The target was a predicted transcriptional regulator from Eubacteriales, with this sequence: MLYTERIKALRSDHDLNQTQVARAIHVAQTTYSDYEKGKVRIPVECLIQLAKFYDVDMNYITGVSDTLQPFPHA

The starting binder was a nanobody, numbered sequentially along its chain: QWQLVESGGGLVQAGGSLRLSCTASGFTFSISRMGWYRQTAGNEREWVAFISSLDITVYADSVKGRFTISRDNAKNTVYLQMNSLKPEDTAVYYCAAATLRYGVRYRRVDKYWGQGTPVTVSS

In silico complex, binder last:
């Protein structure tokens, strides 16, 4: 699964709008919208912040795995 | 059976402070994203703040700088510290939780709502 599809599905499943998620990762809403659409490539740092926000691992947020696992704790 | 129980609401004068609490049971609090919403008569429920299971906090513009969300996983409790209260903050405040199911391919977010605690800010 493409990471753009994965992050959109995570947001929809949580009933969040793009503004709420954009604030969680400290970007403008329009920038976050461009990430979901695939218009701009998402920085890895933003993916890490999304993974932490949803508490999912990087294998899940990137679409490499379809199995939900929590973000690693220290 | 899950439960979210809000407390700490009441009447306060403008400029005052209140601390809301929400205690959870019947689901895994430590992996849940917790949040506060509010609703005034005749209007839709408005998002106020979230705190993720990893302590990432997000605030609505209308409360940023005045409200602080926090959590205590040992007590299964989320808090909303409300400072510099305004008459516009008058609402019923609801606690909410969103919980992922780990170890499965099927995405499901379990959602839980409290019954609400009323807050009135007099001018």
């Amino acid at each position: 699964m493409l990471y753009t599809e994965r992050i959109k599905a995570l947001r929809s499943d949580h009933d969040l709008n793009q503004t709420q998620v954009a604030r969680a990762i400290h970007v403008a809403q329009t920038t976050y919208s461009d990430y979901e659409k695939g218009k701009v490539r998402i920085p890895v740092e933003c993916l890490i912040q999304l993974a932490k926000f949803y508490d999912v691992d990087m294998n899940y947020i990137t679409g490499v795995s379809d199995t939900l696992q929590p973000f690693p704790h220290a | 059976q899950w439960q979210l129980v809000e407390s700490g609401g009441g009447l306060v004068q403008a400029g005052g402070s209140l601390r809301l609490s929400c205690t959870a049971s019947g689901f895994t609090f430590s992996i849940s994203r917790m949040g506060w919403y509010r609703q005034t008569a005749g209007n839709e429920r408005e998002w106020v703040a979230f705190i993720s299971s990893l302590d990432i906090t997000v605030y609505a513009d209308s409360v940023k700088g005045r409200f602080t969300i926090s959590r205590d996983n040992a007590k299964n409790t989320v808090y909303l510290q409300m400072n510099s209260l305004k008459p516009e903050d008058t609402a019923v405040y609801y606690c909410a939780a969103a919980t992922l199911r780990y170890g499965v391919r099927y995405r499901r977010v379990d959602k839980y709502w409290g019954q609400g605690t009323p807050v009135t800010v007099s001018s």

All structures and binding effects here, however believable, were computed rather than measured.

The first candidate made the swap A98L in the binder's CDR3, where alanine had only grazed target H14. It was predicted to weaken binding. Leucine pressed against H14, but binder R33, F50 and L54 lost contacts, suggesting that the added bulk disturbed the wider fit.

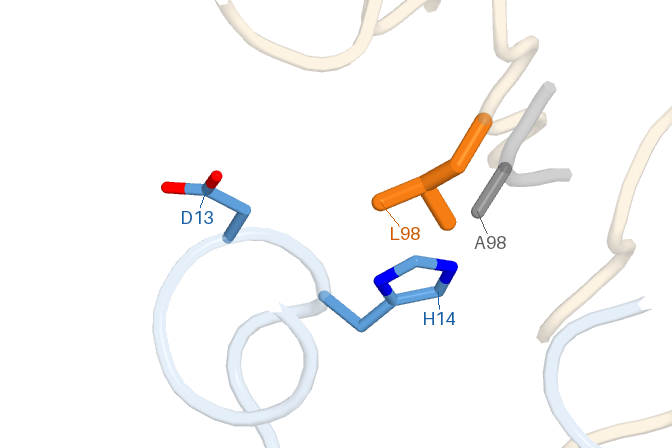
A98L beside target D13 and H14, with the old side chain gray, the new one orange and target residues blue. Dashes in these pictures mark polar contacts in a single prediction; only those that persist from model to model count as bonds in the text.

Next, A98I replaced the same alanine at the edge of target H14. Predicted binding was about unchanged. Isoleucine also reached H14 while contacts slipped elsewhere, so the contacts did not clearly explain why it fared better than leucine.

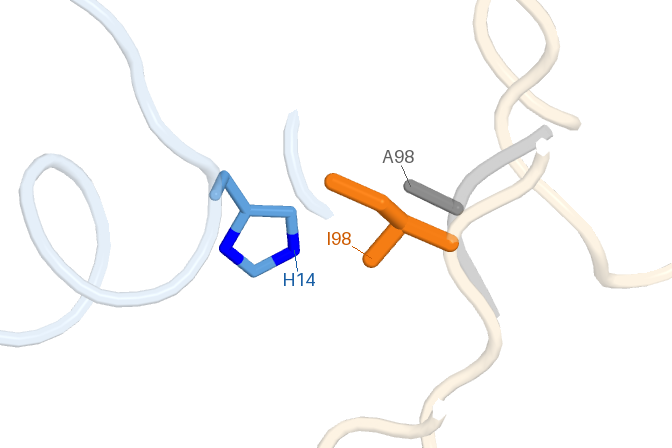
A98I beside target H14.

Then came I56Q, L100D and R107N together. Binder I56 had rested against target K52 and F53, and L100 against H14 and L68, while R107 touched A9 and Y60 and formed a salt bridge with D13. The modelled interaction got weaker. Each new residue made a hydrogen bond, but these probably could not repay the lost nonpolar contact and charge pairing.

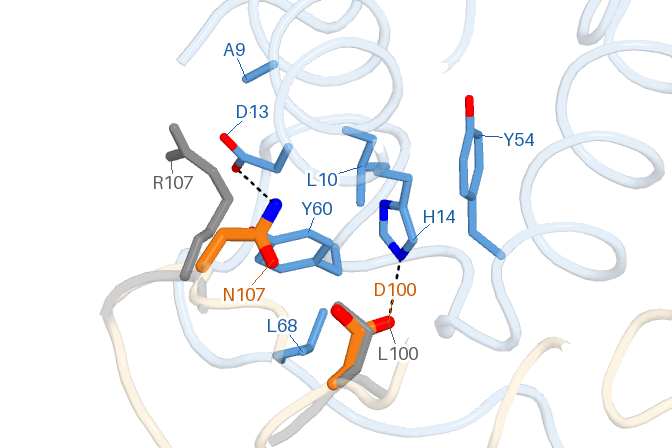
R107N and L100D among target D13, H14, Y60 and L68.

In CDR1, R33T replaced an arginine that hydrogen-bonded to target H14 and leaned on L16 and F53. This was predicted to impair binding severely. Threonine merely brushed F53, and was probably too short to fill the space.

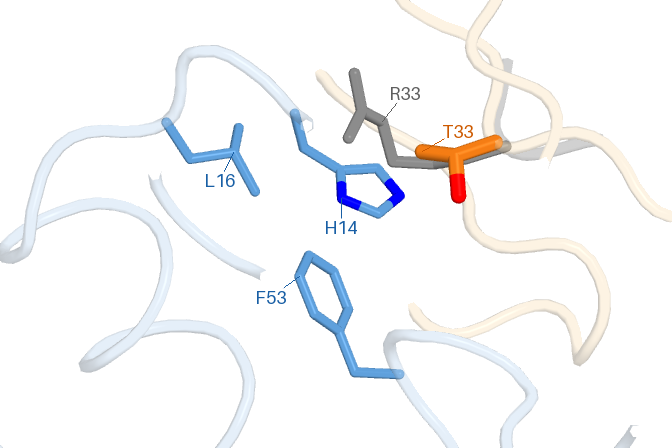
R33T with target H14, L16 and F53.

Another candidate combined Y59D, Y102W and V109L. Binder Y59 had bonded to target R23 through its backbone, Y102 had hydrogen-bonded to D55 while lying along L68, Q69 and P70, and V109 had touched D13 and H14. The modelled interaction became much weaker. These positions kept their contacts except for the bonds to D55, making the missing tyrosine hydroxyl a suspect, though no swap was isolated.

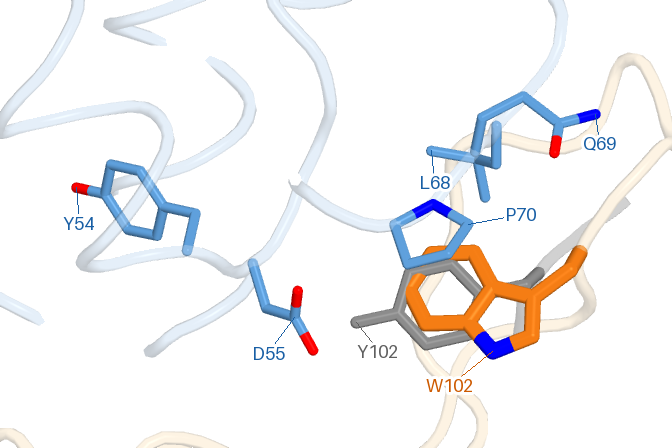
Y102W with target D55, L68, Q69 and P70.

Y59D appeared again, now with L54E and G103L. In CDR2, L54 had nestled against target K52, D55 and F71, while binder G103 paired with the backbone of target L68. Binding was predicted to weaken sharply. Glutamate sat near the like-charged D55, and binder positions 103 and 104 both lost their backbone bonds to L68. Repulsion and a disturbed loop could each have contributed.

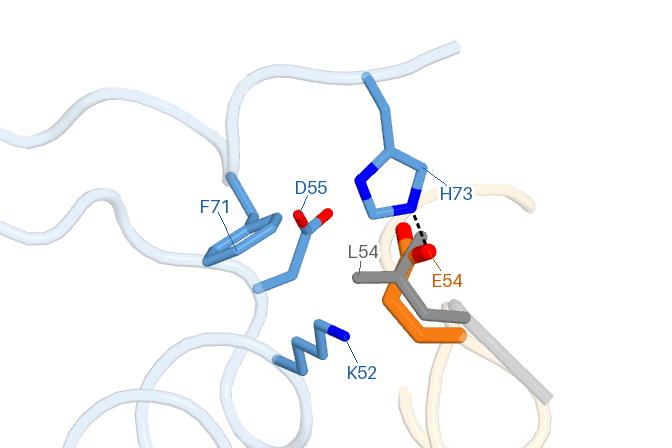
L54E with target K52, D55, F71 and H73.

R33Y put an aromatic ring where arginine had met target H14, L16 and F53. The modelled interaction got far weaker. Tyrosine hydrogen-bonded to the target backbone from F53 to D55 and touched H14, so a shortage of contacts was no explanation. Perhaps the rigid ring fitted awkwardly.

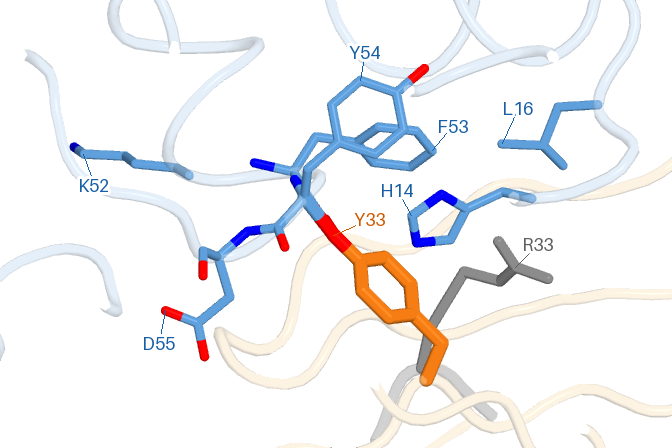
R33Y with target H14, F53, Y54 and D55.

V58L, V104T and R105W came as a set. Binder V58 had touched target R23 and A24, V104 had paired with the L68 backbone, and R105 had skimmed D66 and T67. The set was predicted to impair binding. Leucine additionally reached target Q20 and F53, but binder F50 lost the former, and R33 and S52 the latter, possibly through crowding.

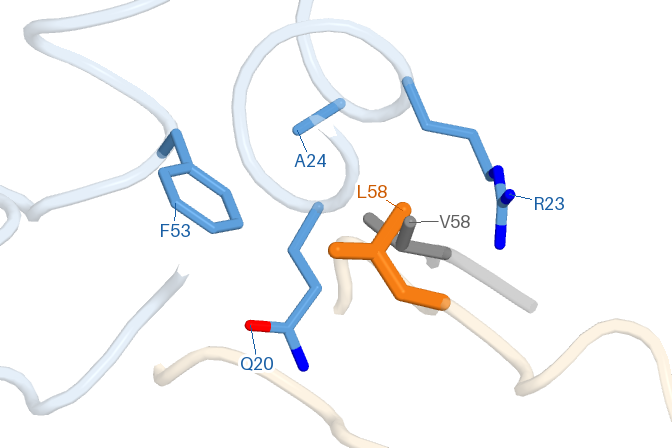
V58L with target Q20, R23, A24 and F53.

L54V shortened the side chain lying against target K52, D55 and F71. The modelled interaction weakened. Valine gave up those partners for target H73, suggesting that this position needed more reach.

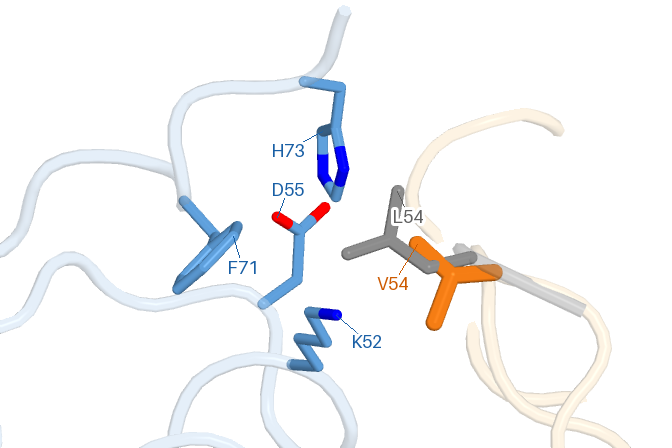
L54V with target K52, D55, F71 and H73.

Y102P exchanged the tyrosine that bonded to target D55 and covered L68 through P70. This swap was predicted to weaken binding. Proline made only glancing contact with L68 and P70, and the absence of both ring and hydroxyl was the likely cost.

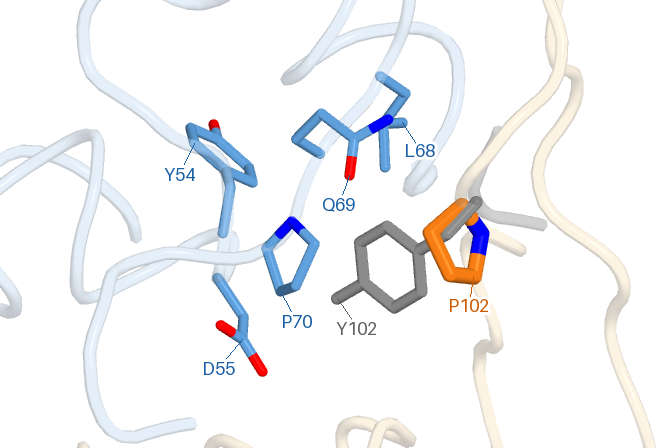
Y102P with target D55, L68, Q69 and P70.

With R33Q, a neutral amide replaced the arginine facing target H14, L16 and F53. The result was a weaker modelled interaction. Glutamine touched H14 and bonded to the F53 backbone, but its polar tip may have been a poor match for the nonpolar surface there.

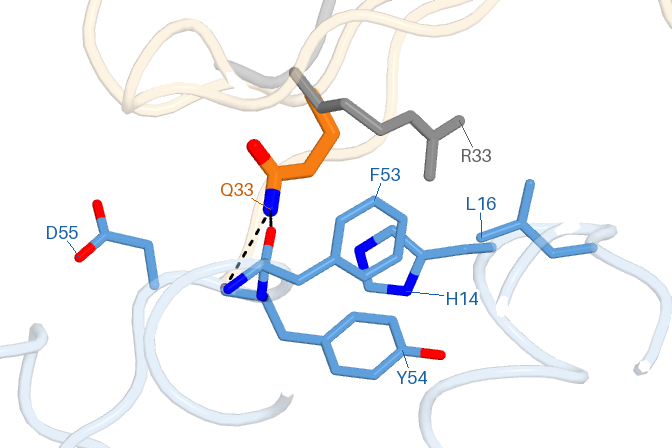
R33Q with target H14, L16 and F53.

R33L offered those same target residues, H14, L16 and F53, a hydrocarbon side chain. It was predicted to improve binding, and this candidate became the current lead. Leucine settled against F53 without the bond to H14. Given the threonine, tyrosine and glutamine results, the site appeared to prefer a nonpolar group of medium size.

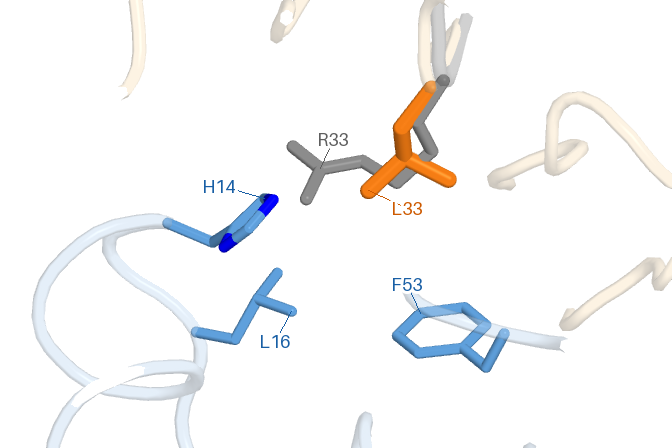
R33L with target H14, L16 and F53.

Onto that lead went V104T, R107P and R108Y. Binder V104 had paired with target L68, and R108 had no lasting partner. R107 had touched target A9 and L10 and bridged to D13, close to the positive R6. The modelled interaction held about steady. T104 kept the backbone bond and proline scarcely met the target, so relief from repulsion may have offset the lost salt bridge. These swaps were not kept.

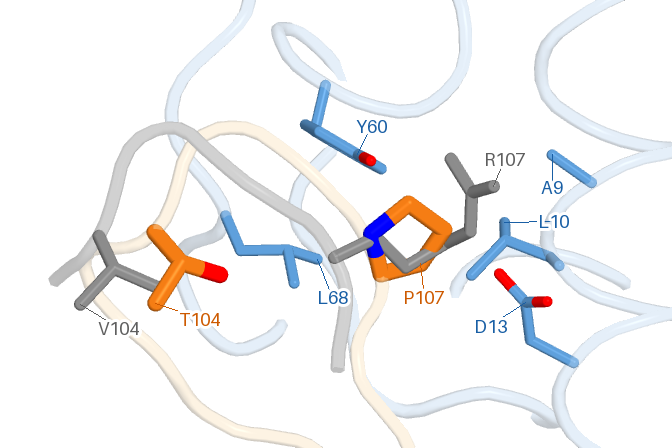
R107P and V104T among target D13, Y60 and L68.

A98R lengthened the alanine that lay just within reach of target H14. Predicted binding stayed much the same, and the current lead stood. Arginine lay against H14 and bonded to its backbone, a gain perhaps cancelled by the cost of confining a flexible, charged side chain.

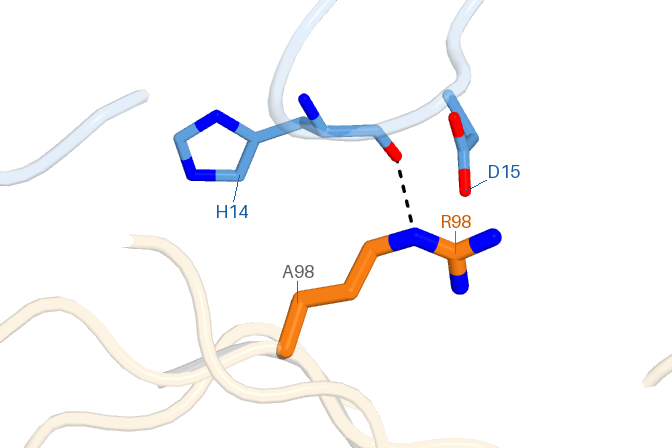
A98R beside target H14 and D15.

The next candidate carried L33V, S52G and Y102F. Binder L33 and S52 had both rested on target F53, and Y102 had bonded to the D55 backbone. Together, the swaps were predicted to impair binding greatly. Valine still met F53, but glycine hardly did, and phenylalanine kept the ring contacts without the hydrogen bond. That again implicated the hydroxyl, without clearing the other swaps.

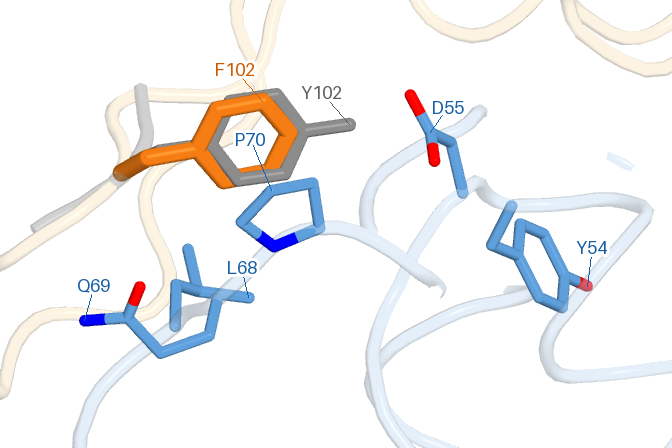
Y102F with target D55, L68, Q69 and P70.

R107S, on its own, replaced the arginine that paired with target D13 and lay by A9, L10 and R6. The modelled interaction got stronger, and the swap joined R33L in the current lead. Serine hydrogen-bonded to D13 and its backbone to target Y60, while binder Y106 gained target M1 and D66. Removing charge near R6 while seating the loop more closely probably helped. Asparagine and proline had also removed that charge, but without these backbone and Y106 gains, and alongside other swaps.

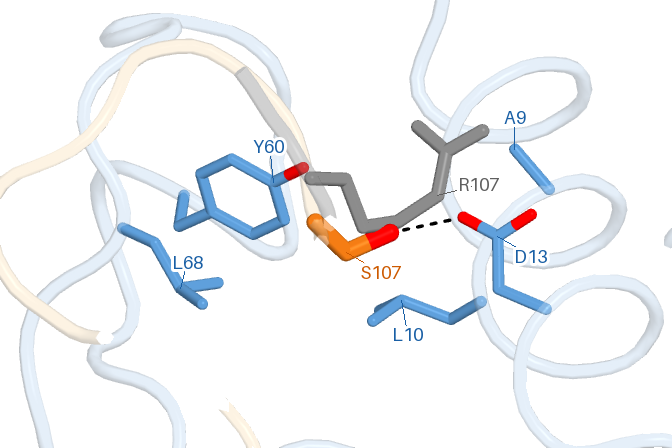
R107S with target A9, L10, D13 and Y60.

I31T, L54F and A98R then arrived together. Binder I31 had lacked a stable partner, L54 had touched target K52, D55, F71 and H73, and A98 had grazed H14. This candidate was predicted to strengthen binding and became the current lead. Threonine reached D55, phenylalanine kept leucine's partners, and arginine bonded to the H14 backbone. Since A98R alone had been neutral earlier, the broader ring or the threonine contact may have mattered, but their shares could not be separated.

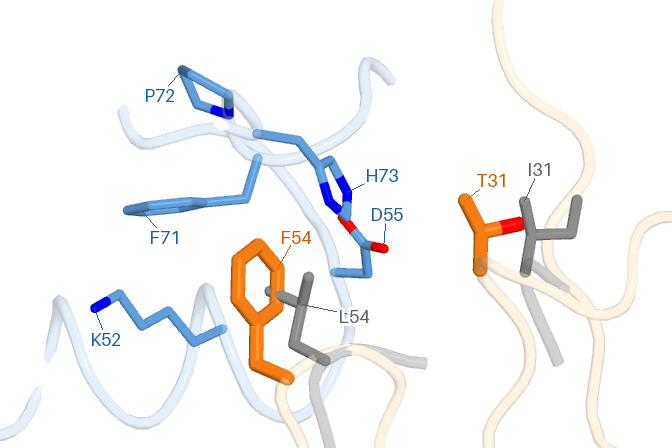
L54F and I31T among target K52, D55, F71 and H73.

That candidate was the best overall, carrying I31T, R33L, L54F, A98R and R107S. Its interface was modelled with confidence, and its predicted binding was far stronger than at the start. Its sequence was: QWQLVESGGGLVQAGGSLRLSCTASGFTFSTSLMGWYRQTAGNEREWVAFISSFDITVYADSVKGRFTISRDNAKNTVYLQMNSLKPEDTAVYYCAARTLRYGVRYSRVDKYWGQGTPVTVSS

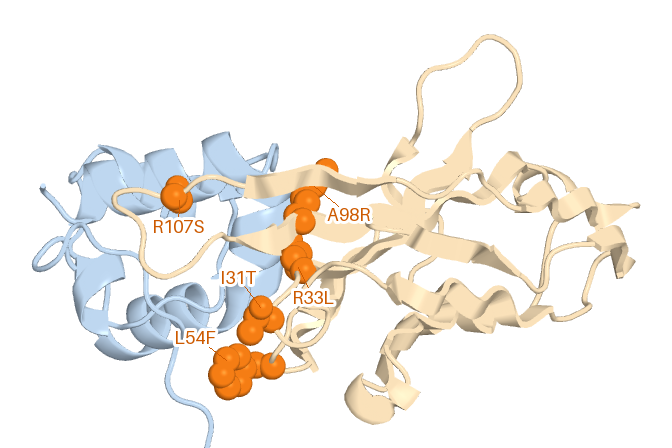
The final complex, with the target pale blue, the binder pale orange and the changed side chains as orange spheres.

So what did this target want from a binder? Around target F53, the predictions favored well-fitted nonpolar side chains: leucine at binder position 33, supported by I56 and the small S52. Position 54 suited a large hydrophobic residue spanning target K52, D55, F71 and H73. Binder W47, F50 and V58 covered the stretch from target L16 to A24, while binder D61 and K111 supplied opposite charges for target R23 and D15.

In CDR3, the predictions favored tyrosine at 102, with its ring along target L68 through P70 and its hydroxyl toward D55. They also favored keeping binder L100 against target H14 and L68, preserving the backbone pairing of positions 103 and 104 with L68, and placing a small, neutral hydrogen-bonding residue at 107 beside target D13.

They disfavored polar or aromatic replacements at binder position 33, a shorter side chain at 54, leucine at 98 and proline at 102. Less certainly, because the swaps came in groups, they argued against an acid near target D55, bulk at binder position 103 and losing the Y102 hydroxyl. Extra contacts alone were no guarantee of stronger predicted binding.